Scientist: This site on a bacterial PadR family DNA-binding transcriptional regulator mixes charged and polar side chains with small nonpolar ones and exposed backbone. How does a nanobody cover the nonpolar parts while satisfying the polar groups it takes away from water?

The target sequence is: MDGLGRFAEPSVLILTSLAGGPKHGYALIKDIEGLAGTVVGPGTLYAALSRLQKSRLIEALPEEERRRPYQITPTGVQALRTYLEQARQVSTVGLKRLTAFA

The starting nanobody is: QLQLVESGGGLVQAGGSLRLSCTASGSSEYMGWFRQGPGKEREFVASISTYTGTLYYADSVKGRFTISRDNAKNTLYLQMNSLKSEDTAVYYCAAMYWPRGGNLIIHWGKGTRVTVSS

The two are predicted to dock like this:
């Protein structure tokens, strides 16, 4: 089924989702499912949010209607971009080596 | 339409100080400074969150640089103290925001050169 495991780390998926705008936890879960087909449980999500906040890659915004939105920071954007450029490089090389399959 | 106008760059001896200014014509979610040294990629320096006022600093400048904002003038400042030769770079004012229905946009200023001599 998924012999390679999860497509990407929850932190990367959260940052990718927040690049599209601030979101609270349930909106993040839904967006990540649409992005990557990955189901992230609430416990995994909030552990990753806590880690990202401590690293100052995201910022918690004031609570609205009992929901806490998060926003990616400039440091988070830089970290995400660096990660995605590395991932793109690996993807490009991998697909080039698979040219016979296409 | 967001516009950013920087000033304050120049030549300074190591250990010295400079203050950079950036005046914005509109609003954004974050305003801040990035820099690009010779042969290096553009890197984050400091920012301020418009909504929360939270200040963010790169580790390399903590304790030496201070970011601040004059909301009445819509002007961002970067006070740079105890300058080192590795601080030599073109400094860019930047504003980050999400347009309605769109992905993140970063507007860049033209940059102002800071040269730190020994």
């Amino acid at each position: 089924m998924d012999g390679l495991g999860r497509f990407a780390e929850p932190s990367v998926l959260i940052l990718t989702s927040l690049a599209g705008g601030p979101k609270h936890g349930y909106a993040l879960i839904k967006d990540i499912e649409g992005l990557a087909g990955t189901v992230v449980g609430p416990g995994t999500l909030y552990a990753a949010l806590s880690r990202l906040q401590k690293s100052r890659l995201i910022e918690a915004l004031p609570e609205e209607e009992r929901r806490r939105p998060y926003q990616i920071t400039p440091t988070g954007v830089q970290a995400l971009r660096t990660y995605l450029e590395q991932a793109r490089q690996v993807s490009t090389v991998g697909l080039k080596r698979l040219t016979a399959f296409a | 339409q967001l516009q950013l106008v920087e000033s304050g760059g120049g030549l300074v001896q190591a250990g010295g100080s400079l203050r950079l200014s950036c005046t914005a014509s509109g609003s954004s979610e974050y305003m801040g400074w990035f820099r690009q040294g010779p042969g290096k990629e553009r890197e984050f320096v400091a920012s301020i969150s418009t909504y929360t006022g939270t200040l963010y600093y790169a580790d390399s400048v903590k304790g030496r640089f201070t970011i601040s904002r004059d909301n009445a003038k819509n002007t961002l400042y970067l006070q740079m103290n105890s300058l080192k030769s590795e601080d030599t770079a073109v400094y860019y004012c930047a504003a980050m925001y999400w347009p309605r229905g769109g992905n993140l946009i970063i507007h860049w200023g033209k940059g102002t050169r800071v040269t730190v001599s020994s």

Colleague: We can compare a series of variants, each against the baseline, meaning the best design so far. All structures and outcomes here are computed rather than measured. Numbering runs sequentially along each chain, not by an antibody scheme.

Scientist: What does editing the binder's glutamate 29 to histidine, in its first binding loop, do?

Colleague: The modelled interface is essentially unchanged. Glu29 only grazes target Gln71, whereas His29 rests against it, and binder Phe44 gains contact with target Thr75. The added contact brings no clear benefit, so the baseline stays.

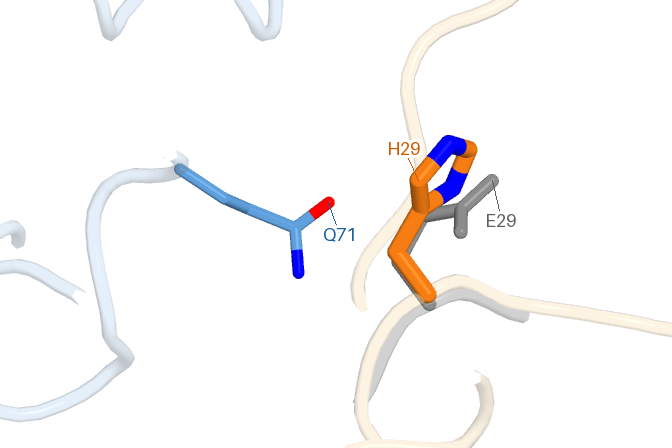
Glutamate 29 to histidine beside target Gln71, with the old side chain gray, the new one orange and target residues blue. Throughout, dashed lines are the polar contacts of just the one model drawn; a bond that most other predictions lack is treated as absent in the text.

Scientist: And next door, tyrosine 30 to threonine?

Colleague: The modelled interface deteriorates sharply. Tyr30 hydrogen-bonds to target Glu59 and Gln71 and lies against Gln71, Thr73 and Pro74. The variant has no reliable placement, but threonine is probably too short to span those partners.

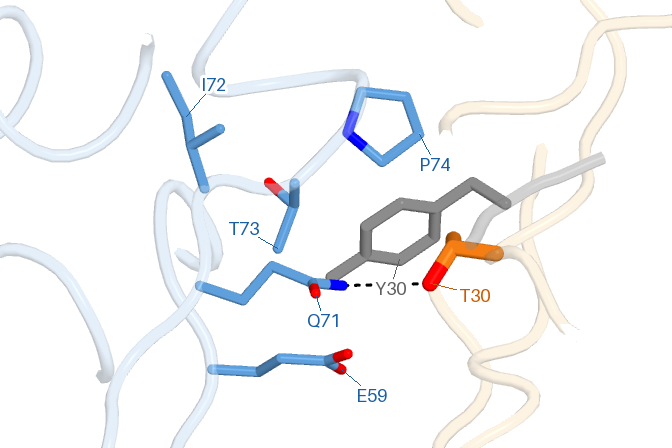
Tyrosine 30 to threonine, with target Glu59, Gln71 and Pro74.

Scientist: In the third binding loop, what about tryptophan 98 to histidine?

Colleague: There is a large deterioration. Trp98 hydrogen-bonds to the backbone of target Ala19 and covers Ala19 through Pro22, plus Gln71 and Ile72. Histidine's contacts are uncertain. It can donate a hydrogen bond, but presumably lacks the necessary reach and area.

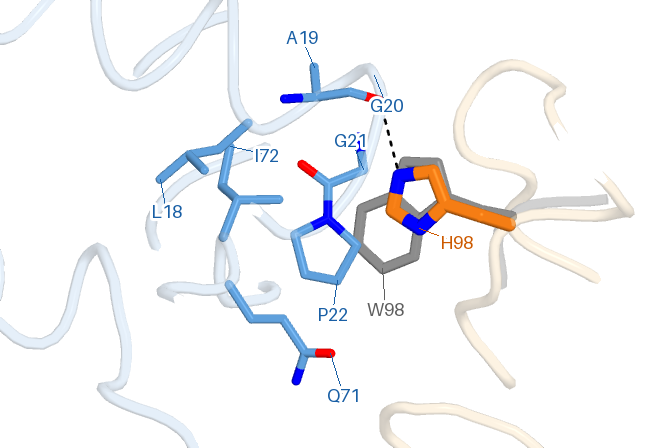
Tryptophan 98 to histidine, with target Leu18 through Pro22.

Scientist: How does tyrosine 30 to histidine fare?

Colleague: The modelled interface deteriorates, and the binding arrangement is uncertain. The drop is smaller than with threonine, suggesting that a polar ring partly substitutes for tyrosine, though it may not reach target Glu59 and Gln71.

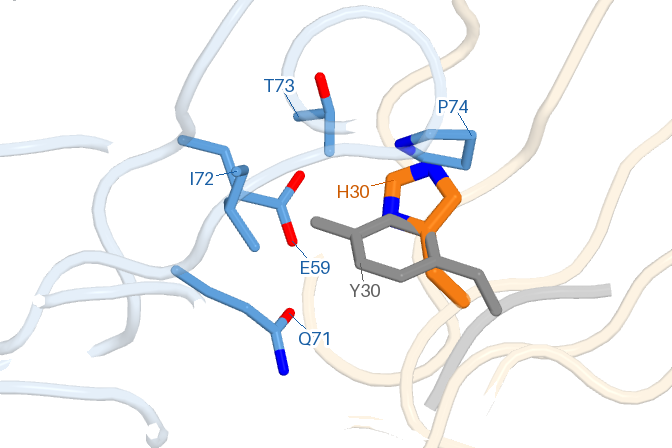
Tyrosine 30 to histidine, with target Glu59, Gln71 and Thr73.

Scientist: What about tryptophan 98 to serine?

Colleague: The modelled interface deteriorates severely, leaving no trustworthy structure. A small hydroxyl side chain probably cannot replace the indole's broad cover of the target around Gly21 and Pro22.

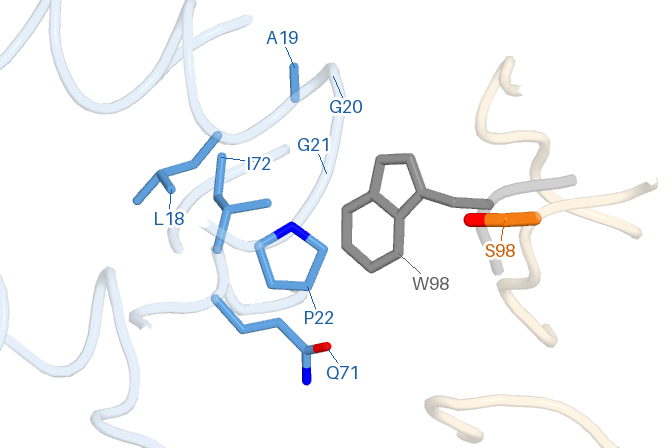
Tryptophan 98 to serine, overlaid on the baseline's pose, with target Ala19 through Pro22.

Scientist: And tryptophan 98 to threonine?

Colleague: Again the deterioration is large, and the contacts cannot be read reliably. Threonine has a methyl group that serine lacks, but that is little nonpolar surface beside two fused rings.

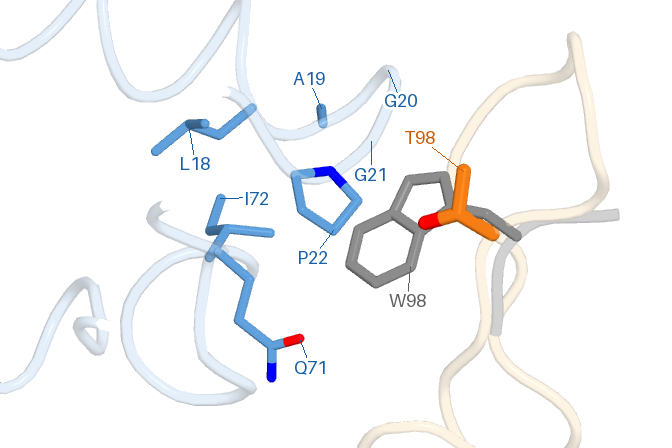
Tryptophan 98 to threonine, with target Ala19, Pro22 and Ile72.

Scientist: Just before the second binding loop, what does serine 47 to arginine do?

Colleague: The modelled interface deteriorates greatly. Ser47 sits against target Pro74, where a long, charged side chain may not fit. That is an inference, since the variant cannot be placed with confidence.

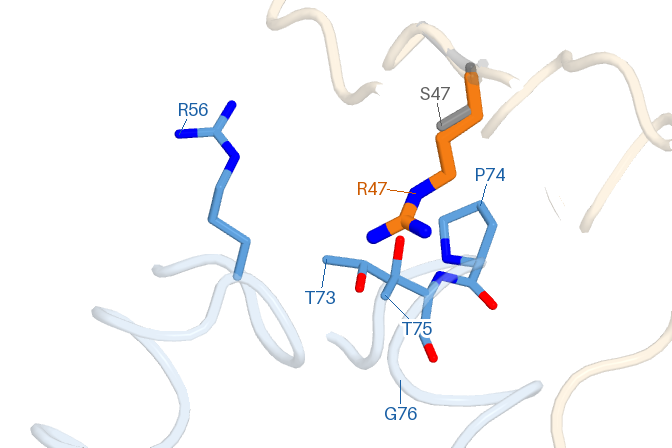
Serine 47 to arginine, overlaid on the baseline's pose, with target Arg56, Pro74 and Thr75.

Scientist: Within that loop, what about threonine 52 to histidine?

Colleague: The modelled interface holds about level. Thr52 touches and hydrogen-bonds to target Glu59, while His52 leans on Pro62 instead. One contact may offset the other, and the starting design remains the baseline.

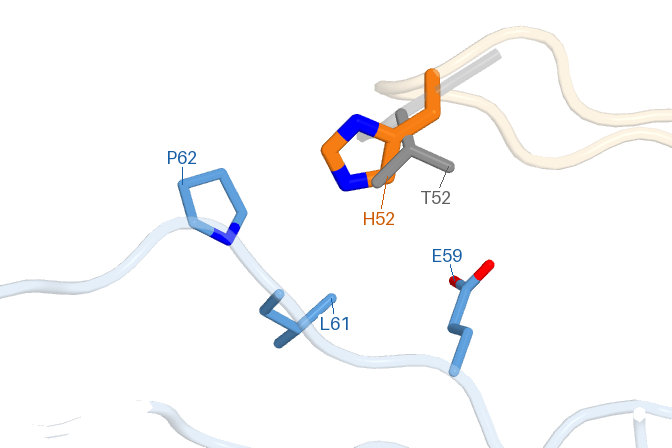
Threonine 52 to histidine, with target Glu59, Leu61 and Pro62.

Scientist: Suppose a trial combines tyrosine 30 to phenylalanine, methionine 96 to tyrosine and asparagine 103 to glycine?

Colleague: The modelled interface deteriorates steeply, with no dependable arrangement. Phenylalanine lacks the hydroxyl that bonds to target Glu59 and Gln71. Tyrosine adds bulk where Met96 meets target Pro74 and Val77, and glycine may loosen the loop where Asn103 skims target Ala19 and Gly20. No single edit can be blamed.

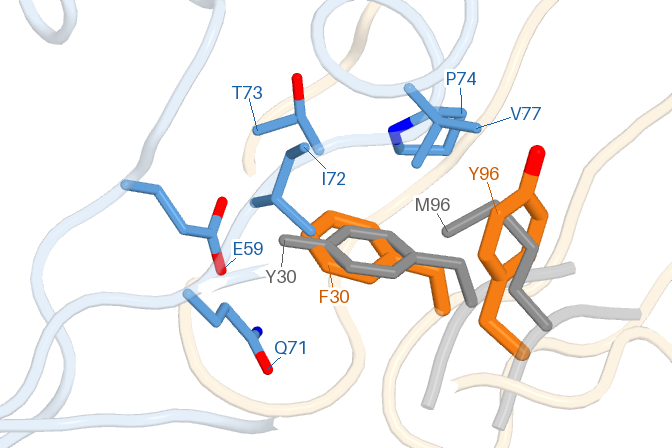
Tyrosine 30 to phenylalanine and methionine 96 to tyrosine, with target Glu59, Gln71, Pro74 and Val77.

Scientist: What does tryptophan 98 to phenylalanine give?

Colleague: A large deterioration, and an unresolved placement. An aromatic ring alone seems insufficient: phenylalanine is smaller and has no NH to offer the backbone of target Ala19.

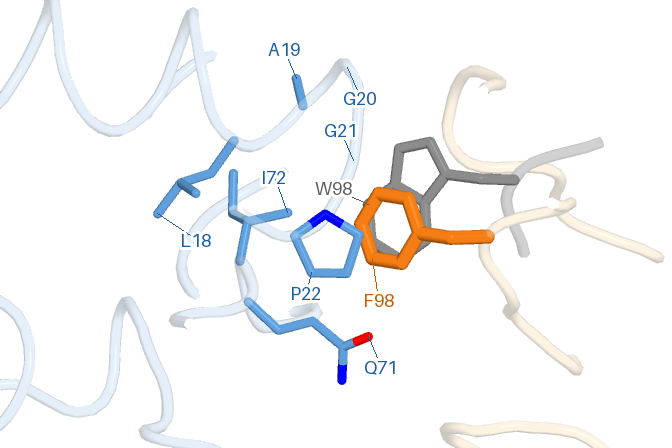
Tryptophan 98 to phenylalanine, with target Ala19, Pro22 and Gln71.

Scientist: How about threonine 52 to serine, leucine 55 to valine and leucine 104 to phenylalanine together?

Colleague: The modelled interface deteriorates heavily. In the baseline, Thr52 bonds to target Glu59, Leu55's backbone bonds to target Arg56, and Leu104 pairs backbones with target Ala19 while touching Val77. Phenylalanine might crowd that last spot, but without a credible structure or separate edits the cause stays open.

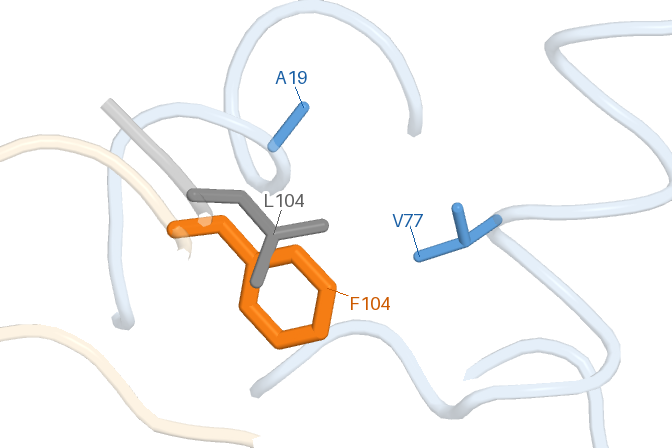
Leucine 104 to phenylalanine, with target Ala19 and Val77.

Scientist: Just past the second loop, what about tyrosine 56 to glutamine?

Colleague: The modelled interface improves, and this becomes the baseline. Tyr56 lies against target Arg56 and Thr73 and bonds to Glu59. Gln56 still touches target Arg56, and hydrogen-bonds to its backbone and to Thr75, so a flexible amide may suit this polar patch better. Binder Thr54 also picks up a bond to target Glu59, and binder Phe44 meets target Thr75.

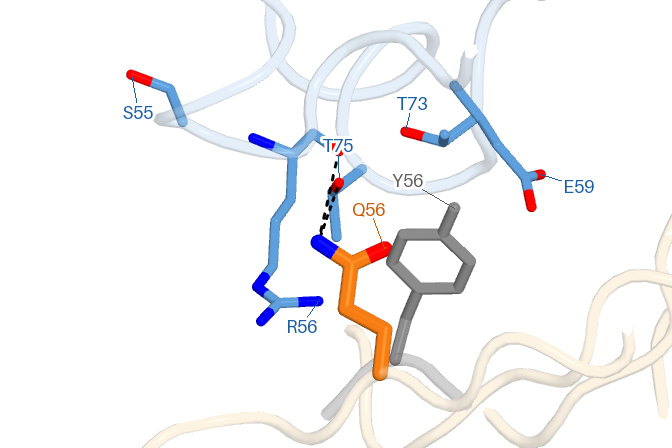
Tyrosine 56 to glutamine, with target Arg56, Glu59, Thr73 and Thr75.

Scientist: What follows from glutamate 29 to asparagine, threonine 54 to asparagine and methionine 96 to leucine?

Colleague: The modelled interface improves, and all three edits are carried forward. Asn29 hydrogen-bonds to target Gln71, which Glu29 merely touches. Asn54 keeps the bond to target Glu59, and Leu96 retains target Pro74 but gives up Val77. Binder Tyr30 gains contact with target Glu59 and a bond to Ile72's backbone, while binder Leu55's backbone bonds to target Arg56. The credit belongs to the set.

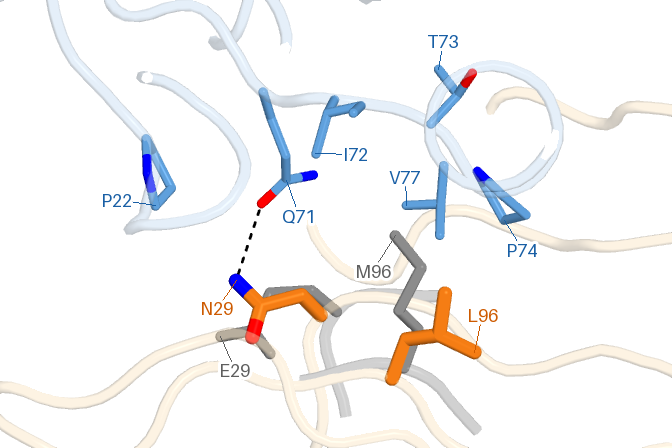
Methionine 96 to leucine and glutamate 29 to asparagine, with target Gln71, Pro74 and Val77.

Scientist: And serine 49 to glutamate, in the second loop?

Colleague: The modelled interface deteriorates sharply. Ser49 bonds to target Glu59, whereas Glu49 turns to target Gln71. Binder Thr52 and Asn54 also lose their bonds to Glu59, although binder Tyr51 gains contact with target Pro62. Repulsion between the carboxylates plausibly breaks up the network.

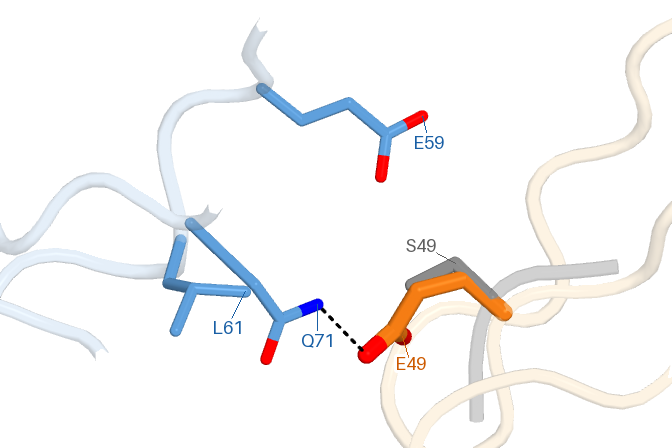
Serine 49 to glutamate, with target Glu59, Leu61 and Gln71.

Scientist: What does threonine 52 to histidine do on this baseline?

Colleague: Here the modelled interface deteriorates. His52 again trades target Glu59 for Pro62, but now binder Ser49 loses its Glu59 bond too. That may outweigh a new bond from binder Phe44's backbone to target Gln78. An edit's effect can depend on its neighbours.

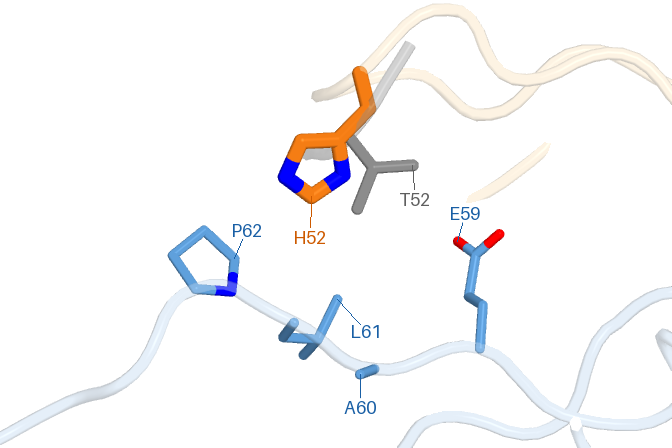
Threonine 52 to histidine, with target Glu59 through Pro62.

Scientist: What about asparagine 29 to serine, threonine 52 to lysine and tryptophan 98 to asparagine?

Colleague: The deterioration is large, with no reliable view of the complex. The original side chains bond to target Gln71, Glu59 and Ala19, respectively. Losing Trp98 could be enough, judging by its single edits, but this trial does not isolate it.

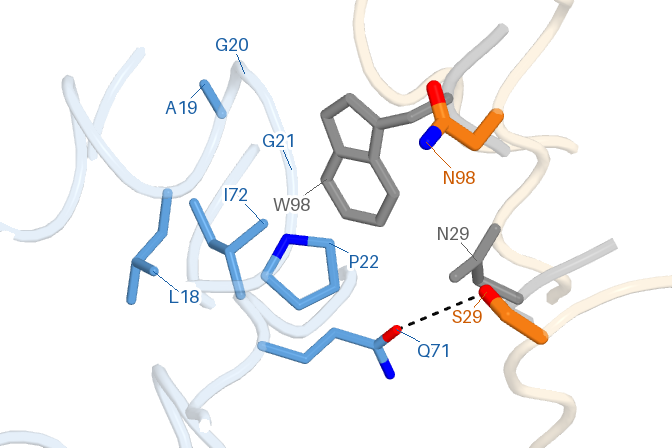
Tryptophan 98 to asparagine and asparagine 29 to serine, with target Ala19, Pro22 and Gln71.

Scientist: How does asparagine 54 to arginine compare?

Colleague: The modelled interface is about the same, so Asn54 stays. Arginine gives up the bond to target Glu59 and approaches the like charge of target Arg56. Binder Tyr30 and Gln56 lose some contacts, while binder Phe44 bonds to target Gln78 and binder Tyr51 meets target Pro62, perhaps compensating.

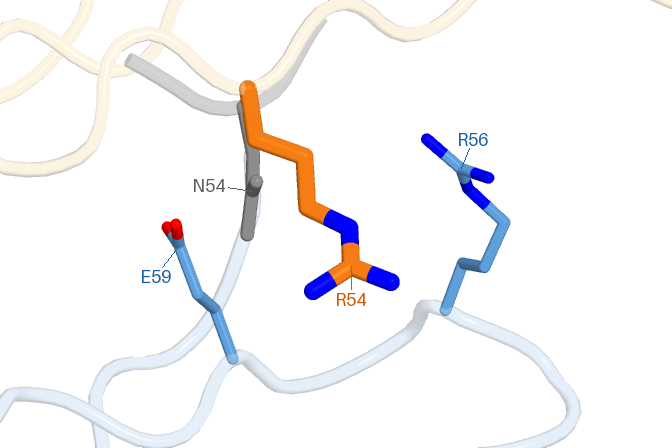
Asparagine 54 to arginine, with target Arg56 and Glu59.

Scientist: And leucine 104 to valine, in the third loop?

Colleague: This edit improves the modelled interface and joins the baseline. Val104 keeps the backbone bond to target Ala19 and the contact with Val77, and now also nestles against Ala19, so the shorter side chain may seat more closely. Binder Phe34, Arg42 and Tyr51 gain contacts with target Pro74, Gln78 and Pro62, respectively. Binder Tyr30 leaves target Ile72, and binder Phe44 leaves target Pro74.

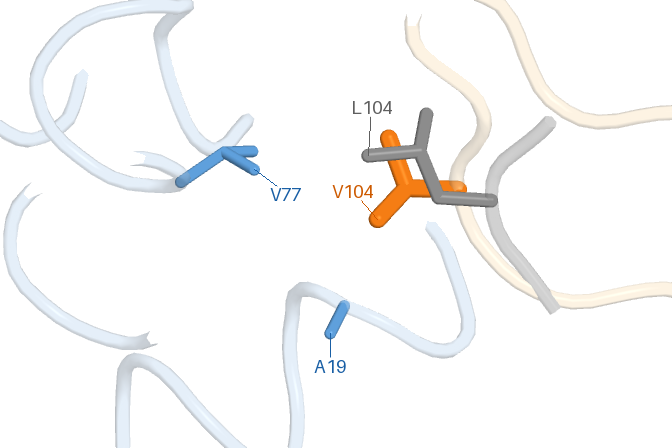
Leucine 104 to valine, with target Ala19 and Val77.

Scientist: What about tyrosine 51 to phenylalanine, in the second loop?

Colleague: The modelled interface barely changes, and the baseline stands. Either ring rests on target Pro62, suggesting that the hydroxyl matters little here.

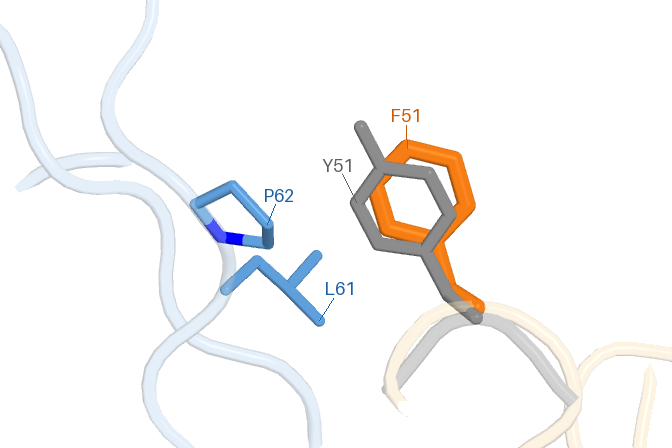
Tyrosine 51 to phenylalanine, with target Leu61 and Pro62.

Scientist: Which design comes out best overall?

Colleague: The one with glutamate 29 to asparagine, threonine 54 to asparagine, tyrosine 56 to glutamine, methionine 96 to leucine and leucine 104 to valine. Its modelled interface is greatly improved over the start and is predicted with confidence.

Its sequence is: QLQLVESGGGLVQAGGSLRLSCTASGSSNYMGWFRQGPGKEREFVASISTYTGNLQYADSVKGRFTISRDNAKNTLYLQMNSLKSEDTAVYYCAALYWPRGGNVIIHWGKGTRVTVSS

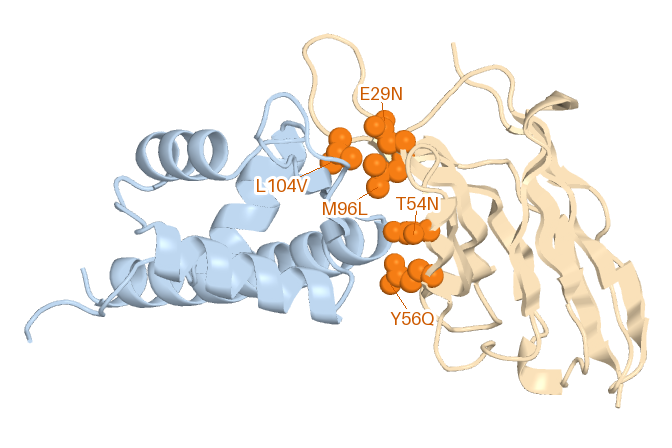
The whole final complex, with the target pale blue, the binder pale orange and side chains that differ from the start as orange spheres.

Scientist: So what does this target want from a binder?

Colleague: The predictions favor two aromatic anchors that also hydrogen-bond: Trp98 against target Ala19, Gly21 and Pro22, and Tyr30 linking target Glu59, Gln71 and Pro74. Around target Glu59 they favor small neutral donors, namely binder Ser49, Thr52 and Asn54. Glutamine at binder position 56 suits target Arg56 and Thr75, compact valine at 104 suits target Ala19 and Val77, and either tested ring at 51 serves target Pro62. Binder Asn29, Asn54 and Leu96 are supported as an improvement only together.

The predictions argue against shrinking either anchor, putting arginine at binder position 47 beside target Pro74, or bringing a negative charge to binder position 49 beside target Glu59.